Target, a bacterial HicB-like antitoxin domain protein: MKLFNYTVILEPETDPEFKGYYNASVPALPGCFSYGASRQEALENIKEAILCYLEDLIKHGEAIPPDIIPDVEKVEVALK

Starting nanobody: EVQLVESGGGLVQAGGSLRLSCVASGISVSFSLMAWYRQPPGNERDWVATIVGDKTVYADSVKGRFTVSRDNAKNTLYLQMNSLEPEDTATYYCWDRGNDIWGQGTLVTVSS

In silico complex, binder last:
Amino acid sequence: MKLFNYTVILEPETDPEFKGYYNASVPALPGCFSYGASRQEALENIKEAILCYLEDLIKHGEAIPPDIIPDVEKVEVALK
Amino acid sequence: EVQLVESGGGLVQAGGSLRLSCVASGISVSFSLMAWYRQPPGNERDWVATIVGDKTVYADSVKGRFTVSRDNAKNTLYLQMNSLEPEDTATYYCWDRGNDIWGQGTLVTVSS
């Protein structure tokens, strides 16, 4: 068993038709996304999405990317 | 590379049925938020339906006539279109929200 850690960005869906849904993405794995009807479900689903993504990389002889931890900053802007 | 390829369009008589396919590569359709859109000739793209997990949402104009489904083993999204009307004439696109990627589209023409 090999353990891998990936940073996940979790965001609530803003579309009213998906009220309560969350999306999850993985900065180190472009194109690796999941969605769920709750924060918890989106987090569970991203684990499965990551596994599928990594298995596909291995199958094609590609390297497993290291984690990427984005810096997050708040900036203030004035709109006139 | 993420790619979406639609197929199954064609000419059909009013009242008829068609099933469109969208084969995905580079993503898994199982947990992706994906949608069908259509662009009538000379008009803007209109939303048709969205699927994520077990949830499907339809535009009012297609409710009861169109059904979205997927086959996870084939990594394919389907749009079953029944009771087609001339107003359904359009180029149909599948869309993957996560990557903001569109297919090239498949033309559906419904004749009266």

The site spans the target's helical residues N45, E48, A49, C52, Y53 and D56, strand residues N23, F33, S34 and Y35, and loop residues E13, E17, F18, Y21 and G31. Numbering is sequential along each chain, and all substitutions are in the nanobody. Structures and binding effects alike come from computation, not measurement.

Problem. How does the starting design respond to S to Y at position 30 with L to W at position 33, both in CDR1?

Solution. Predicted binding is improved, and this mutant becomes the current lead. The start has no reliable pose, whereas the broad ring of W33 now rests against target E13, F18 and Y35. Y30 makes no stable contact, but the two effects cannot be separated.

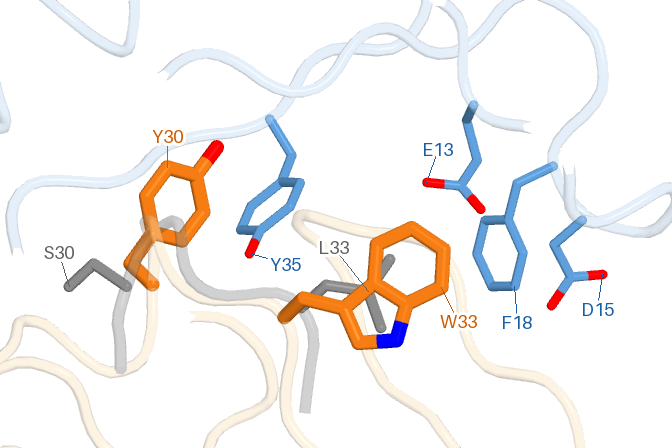
Substitutions at positions 30 and 33 near target E13, F18 and Y35, with old side chains gray, new ones orange and target residues blue. In every panel, a dashed line is a polar contact in that particular model; the discussion ignores those that don't recur across predictions.

Problem. What does S to W at position 28, in CDR1, do?

Solution. Computed binding goes up sharply, and W28 is kept. Serine had no lasting contact, while tryptophan reaches target C52, Y53 and D56, probably burying more helix surface. Nanobody F31 also trades target N45 for A49 and C52.

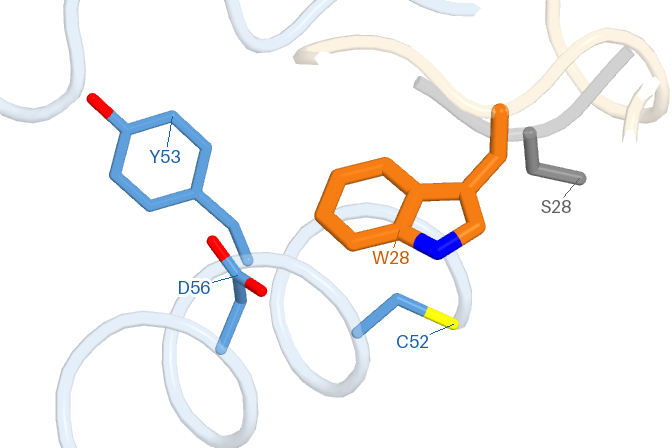
S to W at position 28, with target C52, Y53 and D56.

Problem. How does Y to P at position 30 compare?

Solution. It scores far below the current lead. Tyrosine only grazed target E48, so that loss explains little. Proline may instead reshape CDR1: neighbouring F31 leaves target A49 and C52 for N45 and a backbone hydrogen bond with Y35.

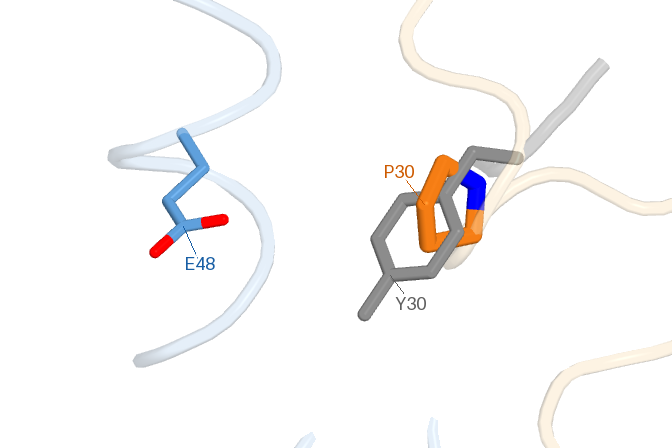
Y to P at position 30, with target E48.

Problem. What follows from R to H at position 97, in CDR3?

Solution. The mutant underperforms badly in silico. Arginine forms a salt bridge with target E13, whereas the shorter, mostly neutral histidine merely brushes target Y35. Nanobody K55 also loses its salt bridge to target E17.

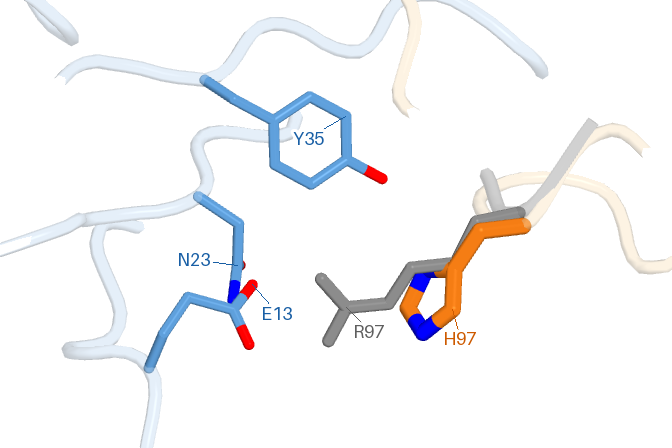
R to H at position 97, with target E13, N23 and Y35.

Problem. What about N to G at position 99, also in CDR3?

Solution. Predicted binding is reduced, so N99 stays. Asparagine lies against target F33, which glycine hardly reaches. The missing side chain, and perhaps a looser loop, could account for this.

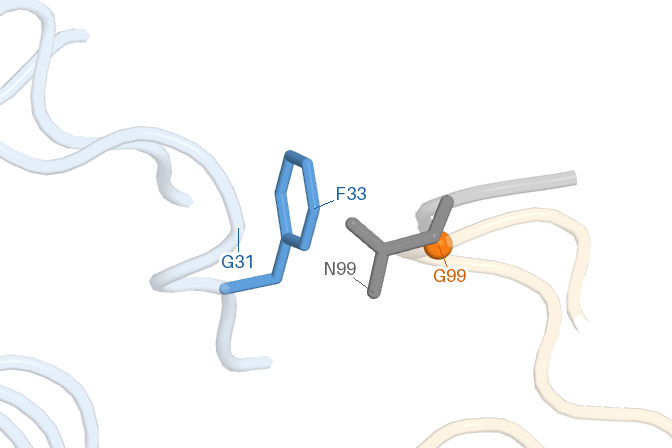
N to G at position 99, with target G31 and F33.

Problem. What is the effect of K to E at position 55, in CDR2?

Solution. Computed binding drops steeply. Lysine lies along target E17, F18 and Y21 and pairs its charge with E17. Glutamate, probably repelled by E17, keeps only faint contact with the two rings, and nanobody V57 loses E17 too.

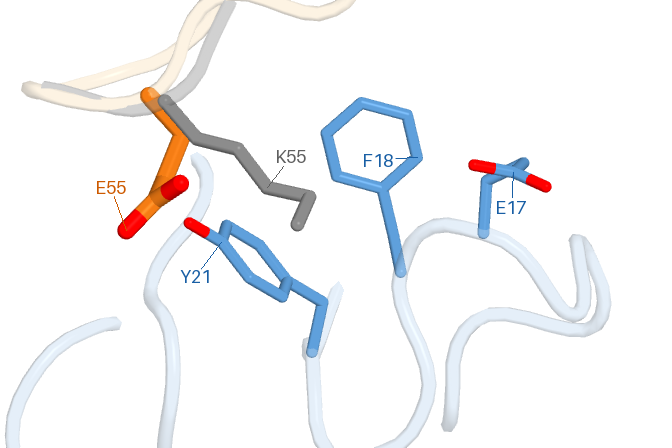
K to E at position 55, with target E17, F18 and Y21.

Problem. How does F to H at position 31 (CDR1) fare alongside V to F at position 57 (CDR2)?

Solution. The pair scores far below the current lead and yields no dependable pose. F31 had covered target E48, A49 and C52, and V57 target E17 and F18. Added polarity at 31, added bulk at 57, or both could be responsible.

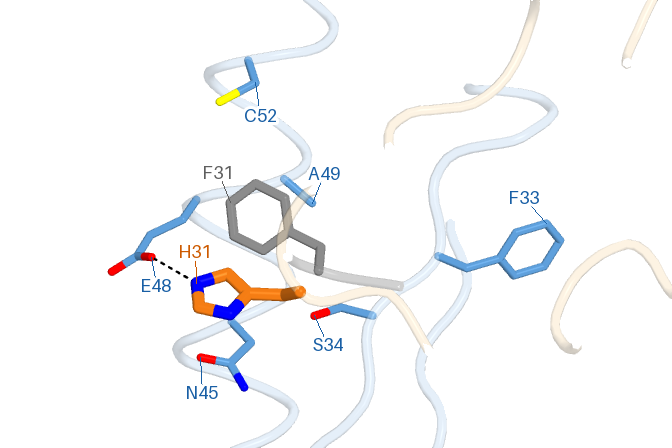
F to H at position 31, with target N45, E48, A49 and C52.

Problem. What does F to L at position 31 do on its own?

Solution. It outperforms the current lead in silico and replaces it. Leucine gives up target C52, keeps E48 and A49, and adds N45 and a backbone hydrogen bond to S34. Nanobody Y30 now hydrogen-bonds to target E48, and V52 meets target Y21. The smaller hydrophobic side chain may let the loop settle more closely.

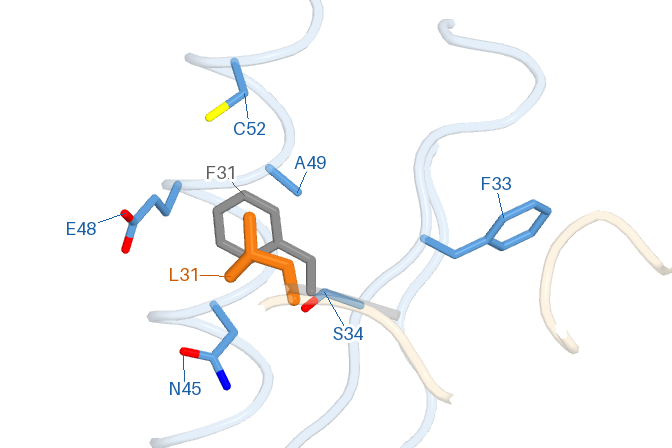
F to L at position 31, with target S34, N45, E48, A49 and C52.

Problem. Consider R to Q at position 97 with N to L at position 99. What happens?

Solution. Predicted binding is greatly reduced. L99 contacts target G31 as well as F33, but neutral Q97 cannot keep the salt bridge to target E13, and L31 loses its bond to target S34. The lost charge is a plausible cause, though it is not isolated here.

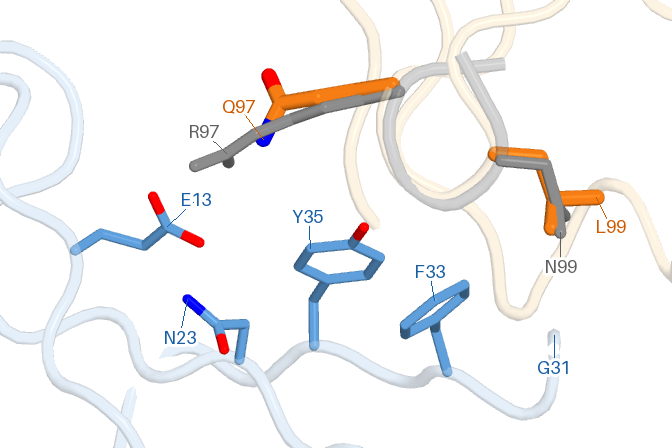
Substitutions at positions 97 and 99, with target E13, G31, F33 and Y35.

Problem. How does L to M at position 31 combine with S to F at position 32, in CDR1?

Solution. Computed binding falls a long way. The pose shifts, M31 holds none of leucine's contacts, and F32, like serine, only skims target Y35. The hydrogen bond from Y30 to target E48 disappears, as does N99's contact with target F33. Either substitution could drive the shift.

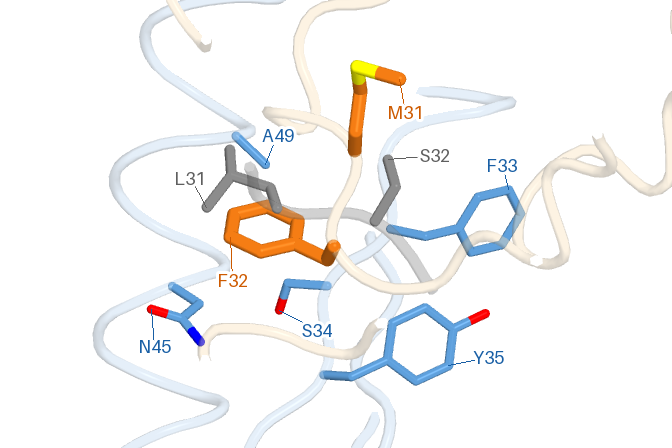
Substitutions at positions 31 and 32, superimposed near target S34, Y35, N45 and A49.

Problem. And L to G at position 31 with S to N at position 32?

Solution. This mutant scores far below the current lead. G31 makes a backbone hydrogen bond with target Y35 but has no side chain to cover the helix, and N32 scarcely meets target F33 and Y35. Nanobody W28 trades target C52 for N45 and E48, while Y30 loses E48, suggesting a rearranged loop.

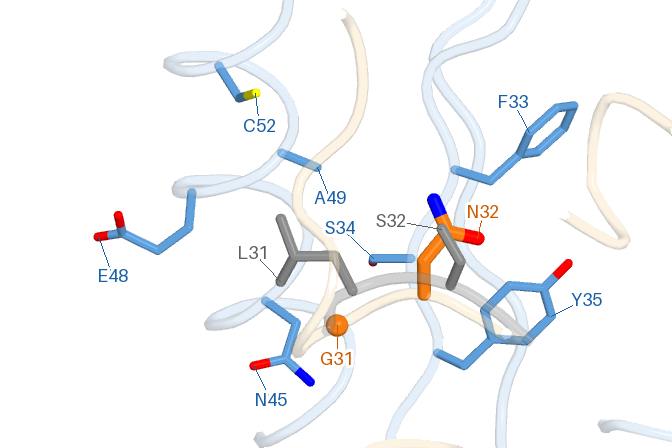
Substitutions at positions 31 and 32, with target S34, Y35, N45, E48 and A49.

Problem. What does T to A at position 50, in CDR2, do?

Solution. It is predicted to impair binding severely. Threonine touches target F18, and alanine seems too short to do so. L31's bond to target S34 and V52's contact with target Y21 also vanish, so threonine may help seat the wider interface.

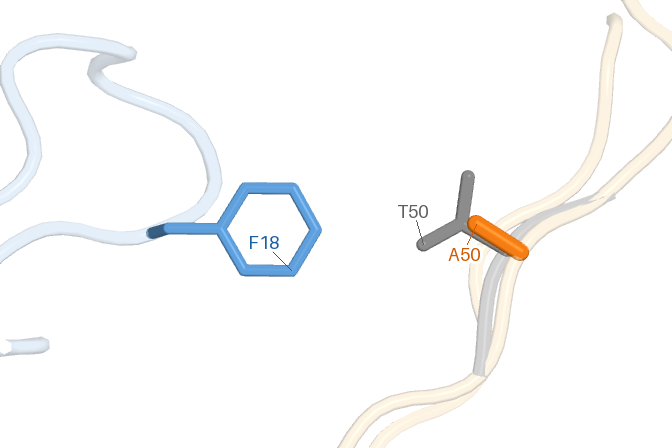
T to A at position 50, with target F18.

Problem. How does L to I at position 31 perform with K to L at position 55?

Solution. The pair underperforms heavily in silico, with no reliable pose. Leucine at 55 can supply neither lysine's salt bridge to target E17 nor its hydrogen bond to that residue's backbone. Isoleucine's branching may also suit the helix poorly, but the blame cannot be divided.

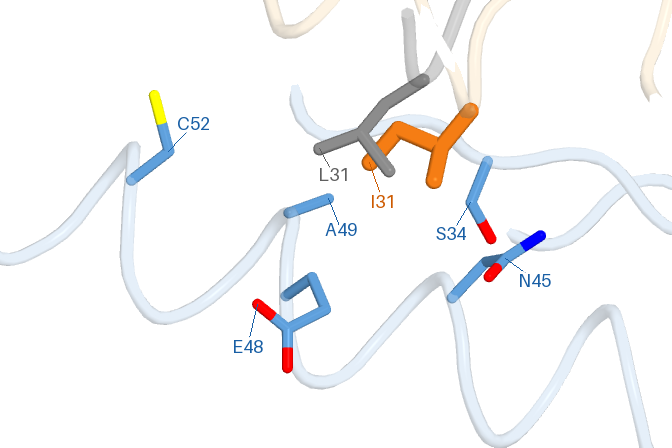
L to I at position 31, with target S34, N45, E48 and A49.

Problem. What results from V to Y at position 57?

Solution. Computed binding goes far down. Tyrosine keeps target F18 but loses E17, and nanobody K55 loses its packing on both, despite a new hydrogen bond from R97 to target N23. A ring may crowd this spot, consistent with the earlier mutant carrying F57.

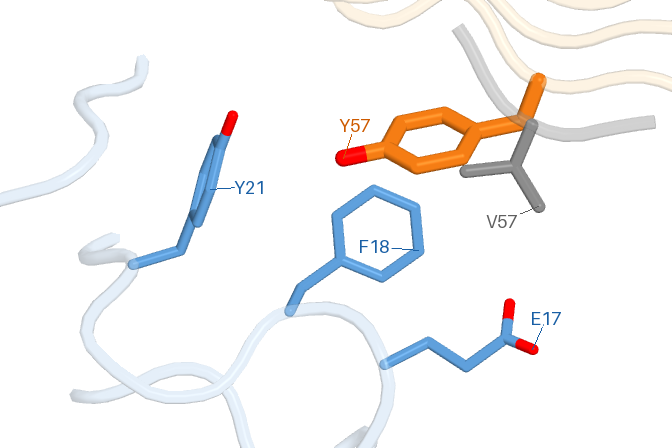
V to Y at position 57, with target E17, F18 and Y21.

Problem. What about W to D at position 33?

Solution. Predicted binding is much reduced, and no trustworthy pose emerges. Aspartate removes the ring that spanned target E13, F18 and Y35, and probably brings an unwelcome negative charge near E13.

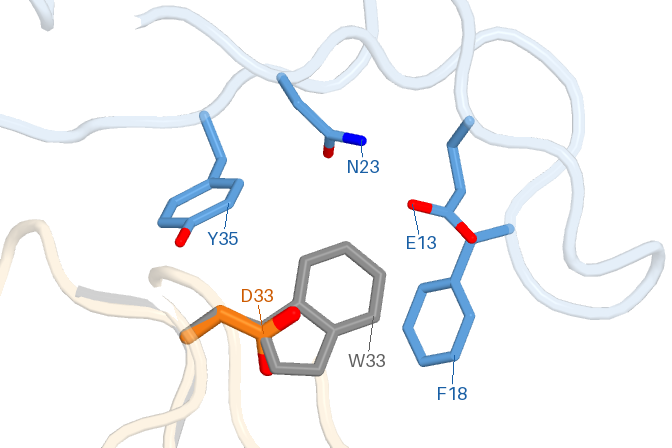
W to D at position 33, superimposed near target E13, F18 and Y35.

Problem. How does V compare as a substitution, R to V at position 97?

Solution. It scores far below the current lead, and the pose becomes uncertain. Short, nonpolar valine cannot form arginine's salt bridge with target E13, which likely helps anchor CDR3.

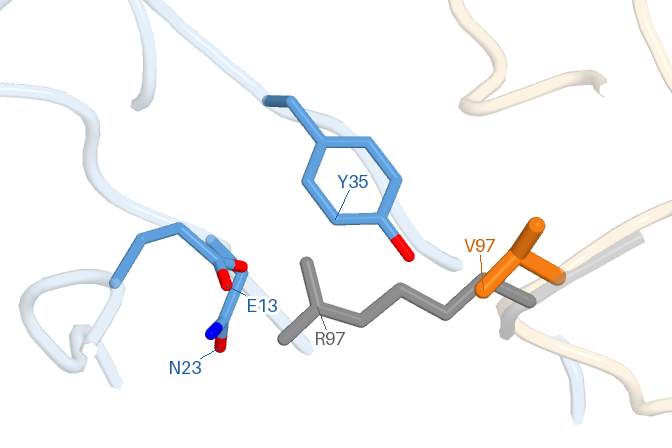
R to V at position 97, with target E13, N23 and Y35.

Problem. What does R to H at position 97 do now that the current lead carries L31?

Solution. It is again predicted to impair binding greatly. Histidine exchanges the salt bridge to target E13 for a glancing contact with target Y35. Every replacement tried here points to a need for arginine's reach and charge.

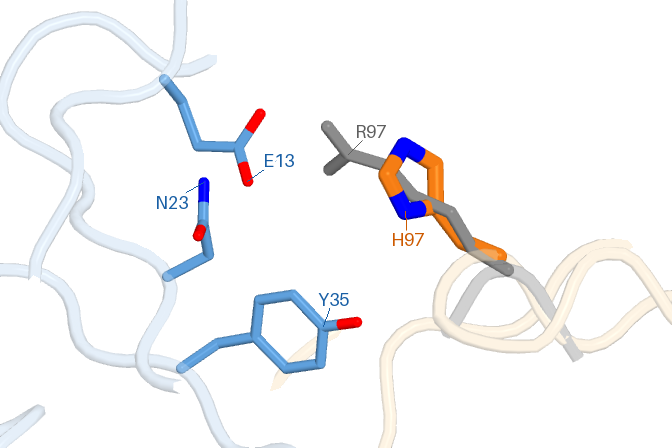
R to H at position 97 in the L31 background, with target E13, N23 and Y35.

The best design carries W28, Y30, L31 and W33, has a confidently modelled interface, and scores far above the start: EVQLVESGGGLVQAGGSLRLSCVASGIWVYLSWMAWYRQPPGNERDWVATIVGDKTVYADSVKGRFTVSRDNAKNTLYLQMNSLEPEDTATYYCWDRGNDIWGQGTLVTVSS

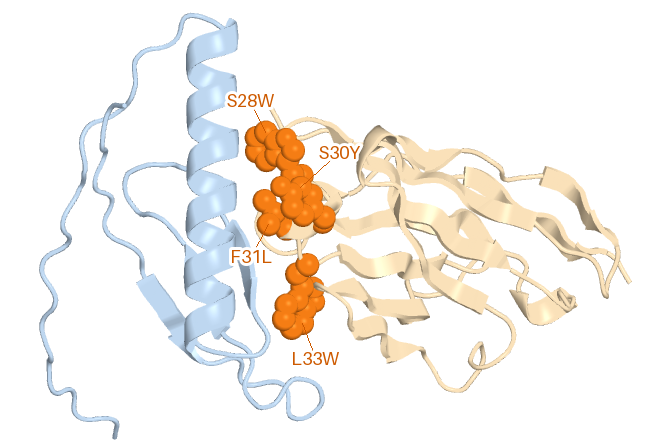
The final complex, with the target pale blue, the nanobody pale orange and the substituted side chains as orange spheres.

The predictions favor a CDR1 that covers the target's helix and strands: a large aromatic at 28 against C52 and Y53, leucine at 31 against N45, E48 and A49, tyrosine at 30 bonding to E48, and tryptophan at 33 across E13, F18 and Y35. They favor long, positive side chains facing the target's acidic loop, with R97 at E13 and K55 at E17. Compact T50, V52 and V57 surround target F18, while N99 rests on target F33 and the backbone of G98 bonds to target Y35. They disfavor losing either positive charge, acids at 33 or 55, proline at 30, a ring at 57, and trimming the side chains at 50 or 99.